# Side-chain substitutions in a minibinder for a bacterial DUF1905 protein

The target was a bacterial DUF1905 domain-containing protein: MEFRFSGEIWHWRGPSPFYFVTMPEDQCRELHEVSAAVSYGWGCVPCTVTLGDTTWQTSMFPKDGRYLVPLKAKVRRAEDVDEGMVVDLRLAVSS

The starting design was a helical minibinder of 89 residues: HNKKEEVFMMIEELAKKAGKKREEAKAYVKDKKKFKKELEKMSKEDLRLYLLTVLHEMGILSPEVQRAMKEAELTAKDIRQIIKMILLQ

Predicted complex (target, then binder):
């Protein structure tokens, strides 16, 4: 199944500098209906993400009923994006 | 049989093999005393997110590791201990 959404890149204010885009609530509900078929253990959902010209494999992390998409430094550099920018993501979850 | 101890040992072994990626993660900890205090203030949900993200950045977040962590029913204290082992030792 595939999702497309726009979201703001935000900096997680924990002890280490991680950057995320949060999946919209309506798409999180749709994914949650099938998450047992696509997730592992602690509820992480493996996926393939495309931002601009960059495609990579990662996992989404559950938090507060939403899913967080991590944007690694390599991806942020390749697409010249940073905290506060709104980006368009395509995201494929296989079952 | 102690599932929590098994998880701790599993992650410890994987973290030892992570090499440079573990060193990069450890470099973000500038002040160990402040870091420990910060972990004590974090909710269990935030501790879980931090651990998942650290393991993922180190390339050692596998389905096996996630299932083992779920089966062990880790507490916030357990998660803090694992994070400190990865990043402070």
């Amino acid at each position: 199944m595939e999702f497309r959404f726009s979201g703001e890149i935000w900096h997680w204010r924990g002890p280490s500098p991680f950057y995320f885009v949060t999946m919209p609530e309506d798409q999180c509900r749709e994914l949650h209906e099938v998450s047992a078929a696509v997730s592992y253990g602690w509820g992480c959902v493996p996926c393939t993400v495309t931002l601009g010209d960059t495609t990579w494999q990662t996992s989404m992390f559950p938090k507060d009923g939403r899913y967080l998409v991590p944007l690694k430094a390599k991806v942020r550099r390749a697409e010249d994006v940073d905290e506060g920018m709104v980006v368009d993501l395509r995201l494929a979850v296989s079952s | 049989h102690n599932k929590k101890e098994e998880v701790f040992m599993m992650i410890e072994e994987l973290a030892k093999k992570a090499g440079k990626k573990r060193e990069e993660a450890k470099a973000y900890v500038k002040d160990k005393k402040k870091f420990k205090k910060e972990l004590e203030k974090m909710s269990k949900e935030d501790l879980r997110l931090y651990l998942l993200t650290v393991l993922h950045e180190m390339g050692i977040l596998s389905p096996e590791v996630q299932r083992a962590m779920k089966e062990a029913e880790l507490t916030a204290k357990d998660i803090r201990q694992i994070i400190k082992m990865i990043l402070l030792q």

The site was rich in aromatic side chains. Target loops presented Trp12, Pro15 and Phe18 in one stretch and Gly41, Trp42, Gly43 and Cys44 in another, just after the helical Tyr40. The target's strands contributed Phe20, Thr58, Ser59, Phe61, Lys63 and Leu68. The binder met this surface mainly through its fourth and fifth helices.

All structures and effects on binding described here were computed, and none has been tested by experiment. Each round made one substitution in the best design so far, called the reference.

## Round 1: P63I

The P63I substitution, in helix 5, left predicted affinity about the same. Binder Pro63 had rested against target Tyr40, whereas isoleucine found no lasting partner on the target. The proline contact therefore seemed to contribute little. The starting design remained the reference.

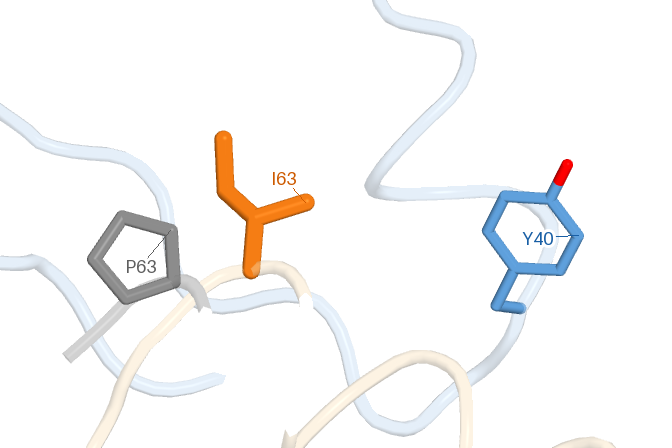
P63I beside target Tyr40, with the old side chain in gray, the new one in orange and the target in blue. Only one of the repeated predictions is pictured each time, with dashes for its possible hydrogen bonds; the text follows the consensus of the predictions, so the two can differ.

## Round 2: Q66M

The calculation neither favored nor disfavored Q66M, also in helix 5. Binder Gln66 had touched target Tyr40, and methionine reached Gly41 and Cys44 as well. Elsewhere, binder His56 gained contact with target Thr58, Pro70 and Lys72, while binder Glu45 stopped packing against target Asp64. The broader contact brought no evident benefit, and glutamine was retained.

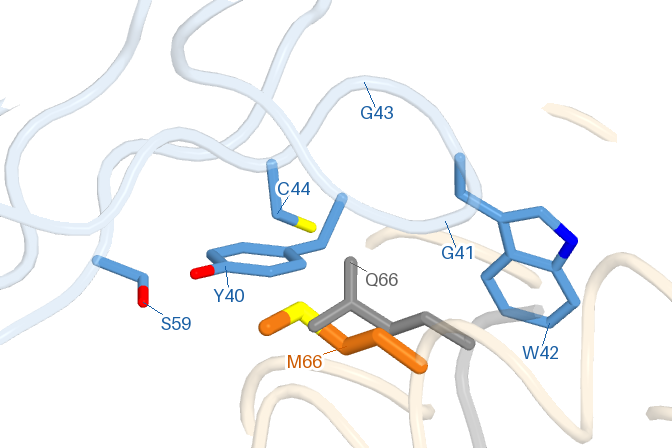
Q66M with target Tyr40 through Cys44 and Ser59.

## Round 3: E38Q

In helix 3, E38Q was predicted to strengthen binding. Binder Glu38 had only grazed target Pro15, but glutamine settled against it. The two side chains are similar in size, so the likely explanation was that a neutral amide is easier than a charged carboxylate to shield from water beside a nonpolar ring. This variant became the reference.

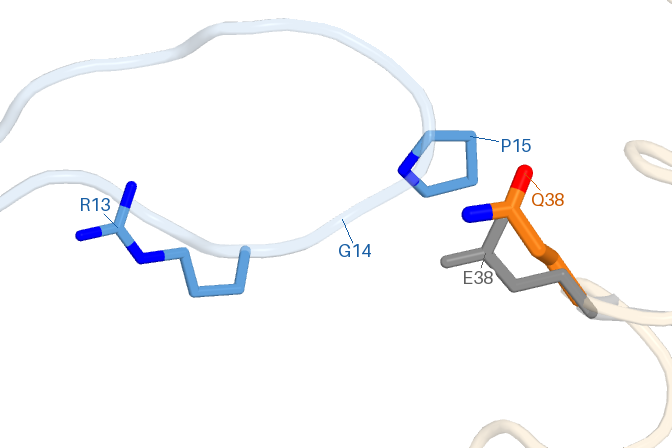
E38Q beside target Arg13, Gly14 and Pro15.

## Round 4: Q66Y

Predicted affinity was far lower with Q66Y. In the current reference, binder Gln66 lay against target Tyr40, Gly41 and Cys44, and tyrosine kept the same partners. Binder Val54 gained contact with target Phe18, and binder Glu45 lost its packing with target Asp64. These small shifts did not explain so large a loss, although a rigid ring may have fitted the loop less well than flexible glutamine or methionine. The substitution was discarded.

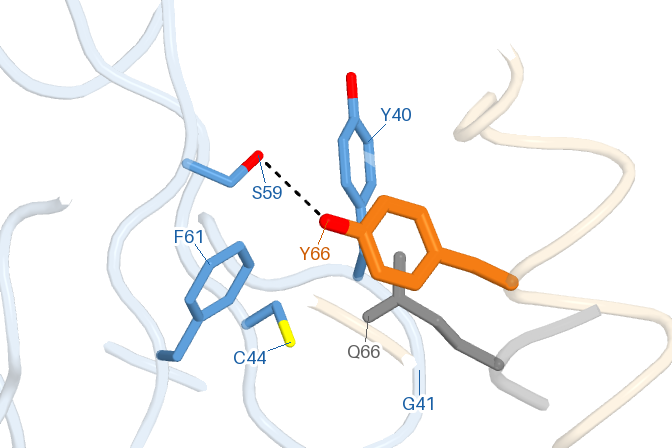
Q66Y among target Tyr40, Gly41, Cys44, Ser59 and Phe61.

## Round 5: Q66W

Q66W was strongly disfavored by the calculation and was not kept. Tryptophan still touched target Tyr40 and Cys44, but left Gly41 and reached Pro46 and Ser59. Among other shifts, binder Lys70 lost target Trp42, while binder Leu61 met target Phe61. Taken with the tyrosine and methionine results, this suggested that position 66 tolerated a slender chain but not a bulky ring.

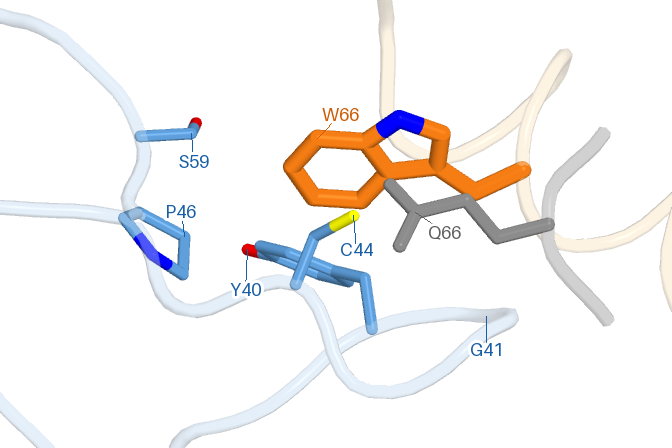
Q66W with target Tyr40, Gly41, Cys44, Pro46 and Ser59.

## Round 6: Q38M

The Q38M variant was expected to be a weaker binder than the reference. Methionine preserved the contact with target Pro15, but the hydrogen bond from binder Tyr50 to target Ser16 disappeared. Being uncharged was apparently not enough at position 38, where a polar amide may have better supported the arrangement around this target loop. Gln38 stayed.

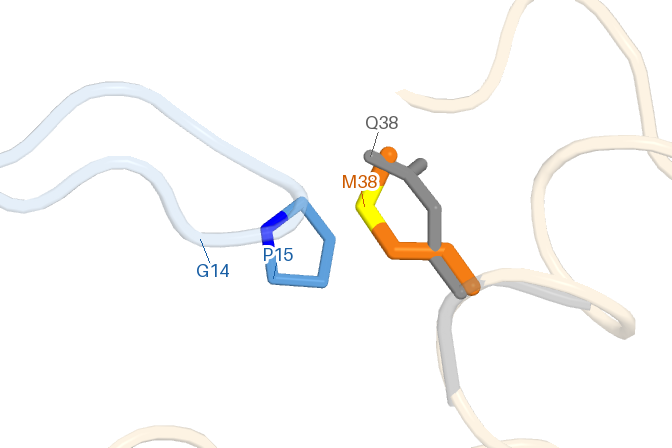
Q38M next to target Gly14 and Pro15.

## Round 7: R67Y

By the model, R67Y in helix 5 made the design less likely to bind. Binder Arg67 had just brushed target Gly41, whereas tyrosine lay against both Tyr40 and Gly41. Binder Val54 also picked up target Phe18. The added contacts did not account for the decline, which might have reflected the loss of arginine's charge or its greater preference for a helix. The reference was unchanged.

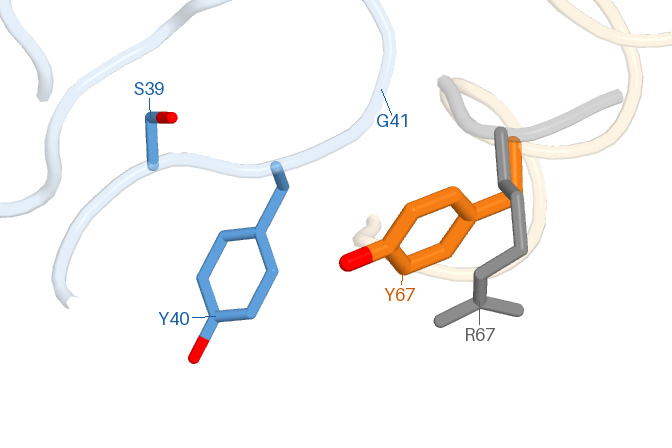
R67Y beside target Ser39, Tyr40 and Gly41.

## Round 8: R48I

R48I, in helix 4, was predicted to weaken binding and was set aside. Both side chains touched target Trp42, so the difference may have lain in the nature of that contact. Arginine can lay its long chain along an indole ring and offer a positive charge to the ring's face. Short, branched isoleucine has neither the reach nor the charge.

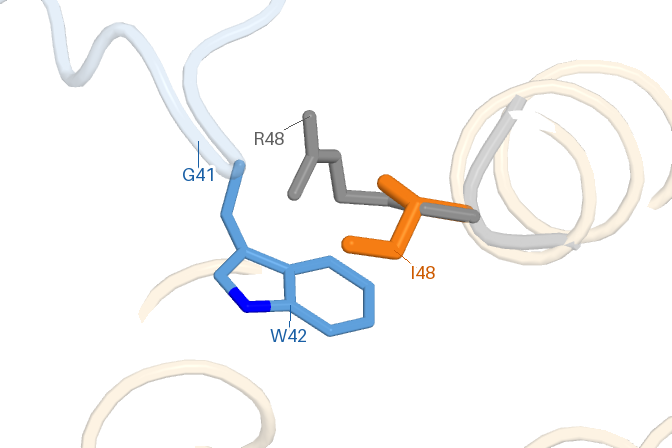
R48I with target Gly41 and Trp42.

## Round 9: L74F

Predicted affinity was lower after L74F, in the loop following helix 5. Binder Leu74 was one of the side chains surrounding target Trp42, and phenylalanine touched the same residue. The contacts gave no clear cause, though leucine's smaller shape may have suited the space better. Leu74 was kept.

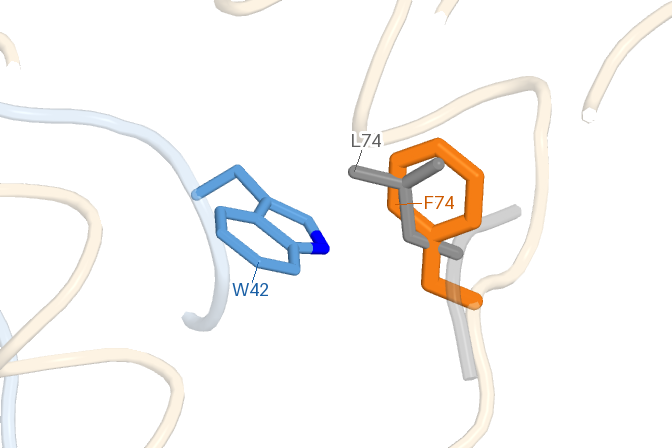
L74F against target Trp42.

## Round 10: H56N

The calculation favored H56N, in helix 4. Binder His56 had leaned on the target strand residues Thr58 and Phe61. Asparagine maintained the Phe61 contact and formed a hydrogen bond to Thr58, suggesting that a compact amide matched this polar patch better than a ring did. Binder Val54 also met target Phe18, and binder Glu45 lost its packing with target Asp64, but both shifts had accompanied disfavored variants too. H56N joined E38Q in the reference.

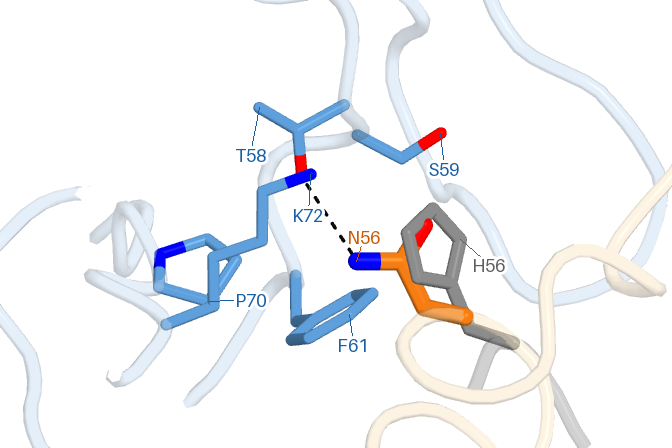
H56N among target Thr58, Ser59, Phe61, Pro70 and Lys72.

## Round 11: L52A

With L52A, in helix 4, predicted affinity was higher. Binder Leu52 had touched target Trp42, Cys44 and Phe61, of which alanine reached only Phe61. Binder Leu49 also lost contact with target Lys63.

The gains appeared at other binder positions. Asn56 formed a hydrogen bond to the backbone of target Ser59, Gln66 formed one to the backbone of target Trp42, and Leu61 met target Cys44. Removing bulk probably let the surfaces settle together, bringing polar groups within bonding distance. L52A was carried forward with E38Q/H56N.

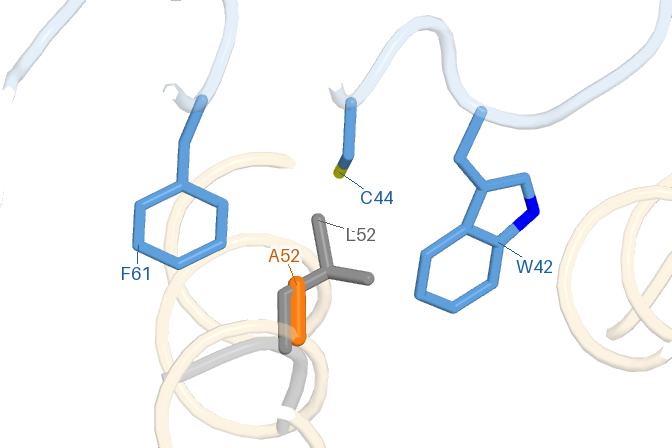
L52A with target Trp42, Cys44 and Phe61.

## Round 12: R48W

R48W was expected to give a weaker binder. The new tryptophan touched target Trp42, as arginine had, but binder Ile79 lost its contact with that residue. Binder Gln66 also lost its hydrogen bonds to the backbone of target Trp42 and Gly43. The large ring may have disturbed the seating of the target loop, besides removing a positive charge. Arg48 was retained.

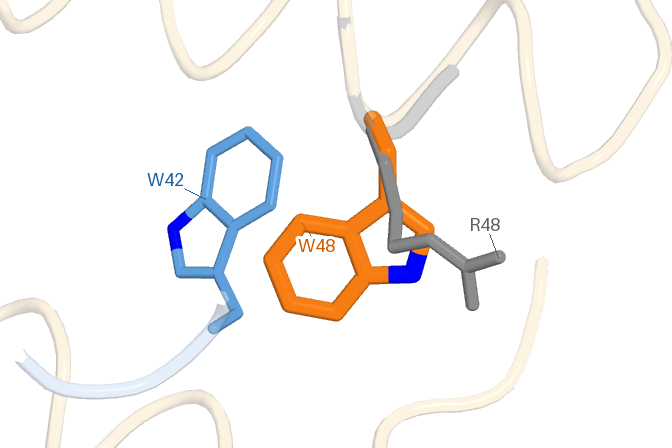
R48W beside target Trp42.

## Round 13: M69F

M69F, in helix 5, made no appreciable difference to predicted affinity. Methionine and phenylalanine each rested on target Trp42, and the other contacts held. Binder position 69 thus seemed to have room for a ring, unlike position 74, but gained nothing from it. The reference kept Met69.

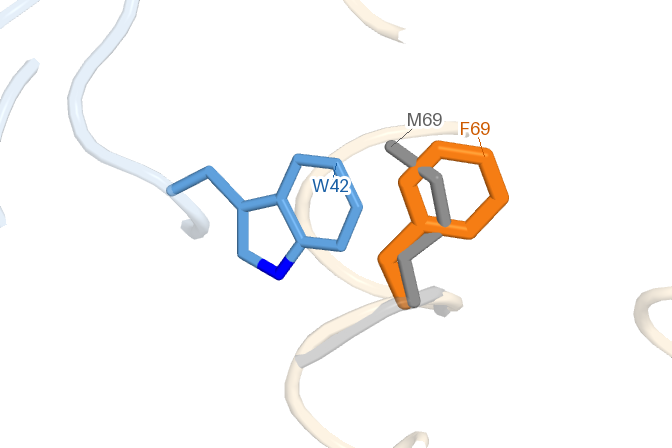
M69F next to target Trp42.

## Round 14: N56W

The N56W variant was far less likely to bind, by the model. Tryptophan spread across target Thr58, Phe61, Pro70 and Lys72, but gave up asparagine's hydrogen bonds to Thr58 and Ser59. Binder Gln66 now packed against target Trp42, losing its hydrogen bonds to the backbone there and at Gly43. New contacts from binder Glu45 to target Lys63 and Asp64 did not compensate. As the comparison with histidine had suggested, a small polar side chain seemed to suit position 56, and asparagine stayed.

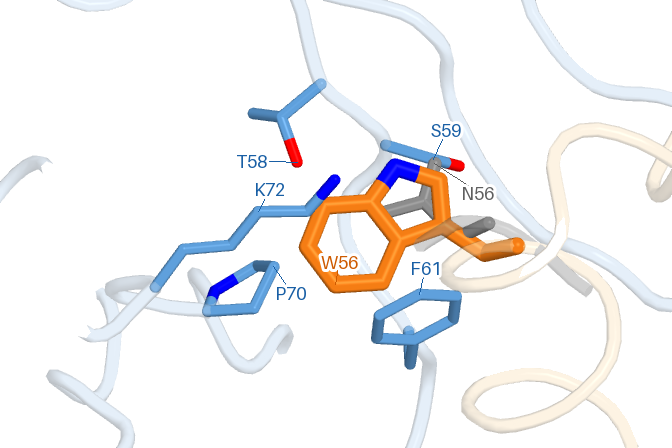
N56W among target Thr58, Ser59, Phe61, Pro70 and Lys72.

## Round 15: R48Y

The calculation disfavored R48Y, and the reference stood. Tyrosine remained against target Trp42, which gained binder Ala52 as a neighbor but lost binder Ile79. As with tryptophan, the hydrogen bonds from binder Gln66 to the backbone of target Trp42 and Gly43 disappeared. Isoleucine had been disfavored without such losses, so the simplest explanation for all three substitutions was the removal of arginine's charged, flexible side chain.

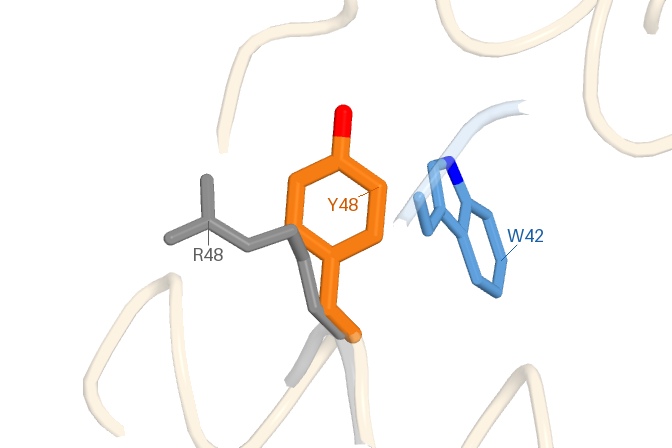
R48Y against target Trp42.

## Round 16: E57M

Predicted affinity was essentially unchanged by E57M, in helix 4. Both glutamate and methionine lay against target Phe18. Binder Leu61 gained contact with target Phe61, while binder Val54 lost target Phe18. A more hydrophobic side chain offered no apparent advantage here, and the substitution was not adopted.

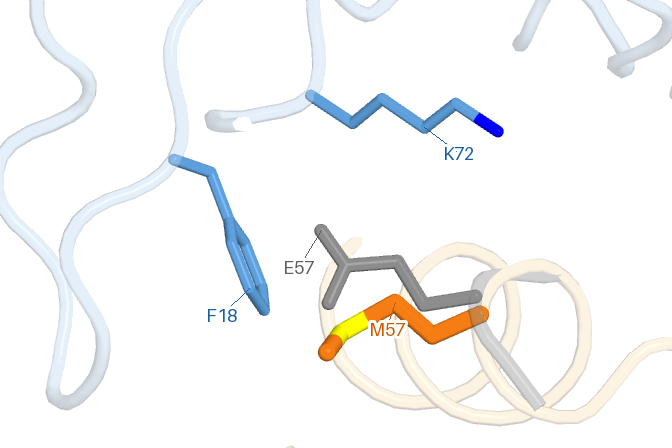
E57M with target Phe18 and Lys72.

## The resulting design

The best design carried E38Q/H56N/L52A: HNKKEEVFMMIEELAKKAGKKREEAKAYVKDKKKFKKQLEKMSKEDLRLYLATVLNEMGILSPEVQRAMKEAELTAKDIRQIIKMILLQ

Its predicted affinity was far higher than that of the starting design, and its interface was modeled with confidence.

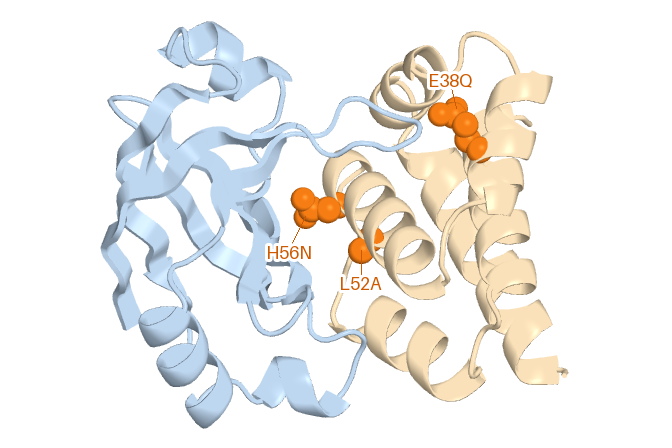
The final complex, with the target in pale blue, the binder in pale orange and the side chains changed by E38Q/H56N/L52A as orange spheres.

## What the target wants from a binder

The predictions favored a binder that covered the target's aromatic residues. Binder Arg48, Leu51, Met69, Leu74 and Ile79 surrounded target Trp42, with arginine preferred at 48, leucine preferred at 74, and either methionine or phenylalanine accepted at 69. Binder Leu49 lay against target Trp12, Phe20, Phe61 and Leu68. Binder Tyr50 covered the target loop from Trp12 to Phe18, and binder Asp46 formed a salt bridge with target Lys63. Positions 46, 49, 50, 51 and 79 were never varied, so their importance was inferred from contacts alone.

Around this core, the calculations favored neutral amides. Binder Gln38 sat beside target Pro15, binder Asn56 hydrogen-bonded to target Thr58 and Ser59, and binder Gln66 bonded to the target backbone from Trp42 to Cys44. Methionine had matched glutamine at 66, but was tried only before those bonds appeared. A small residue at binder position 52 seemed to give the hydrogen bonds room to form.

The predictions argued most strongly against large aromatic side chains at binder positions 56 and 66, and also against the rings tried at 48, 67 and 74. On this surface, they favored close fit and well-placed hydrogen bonds over added hydrophobic bulk.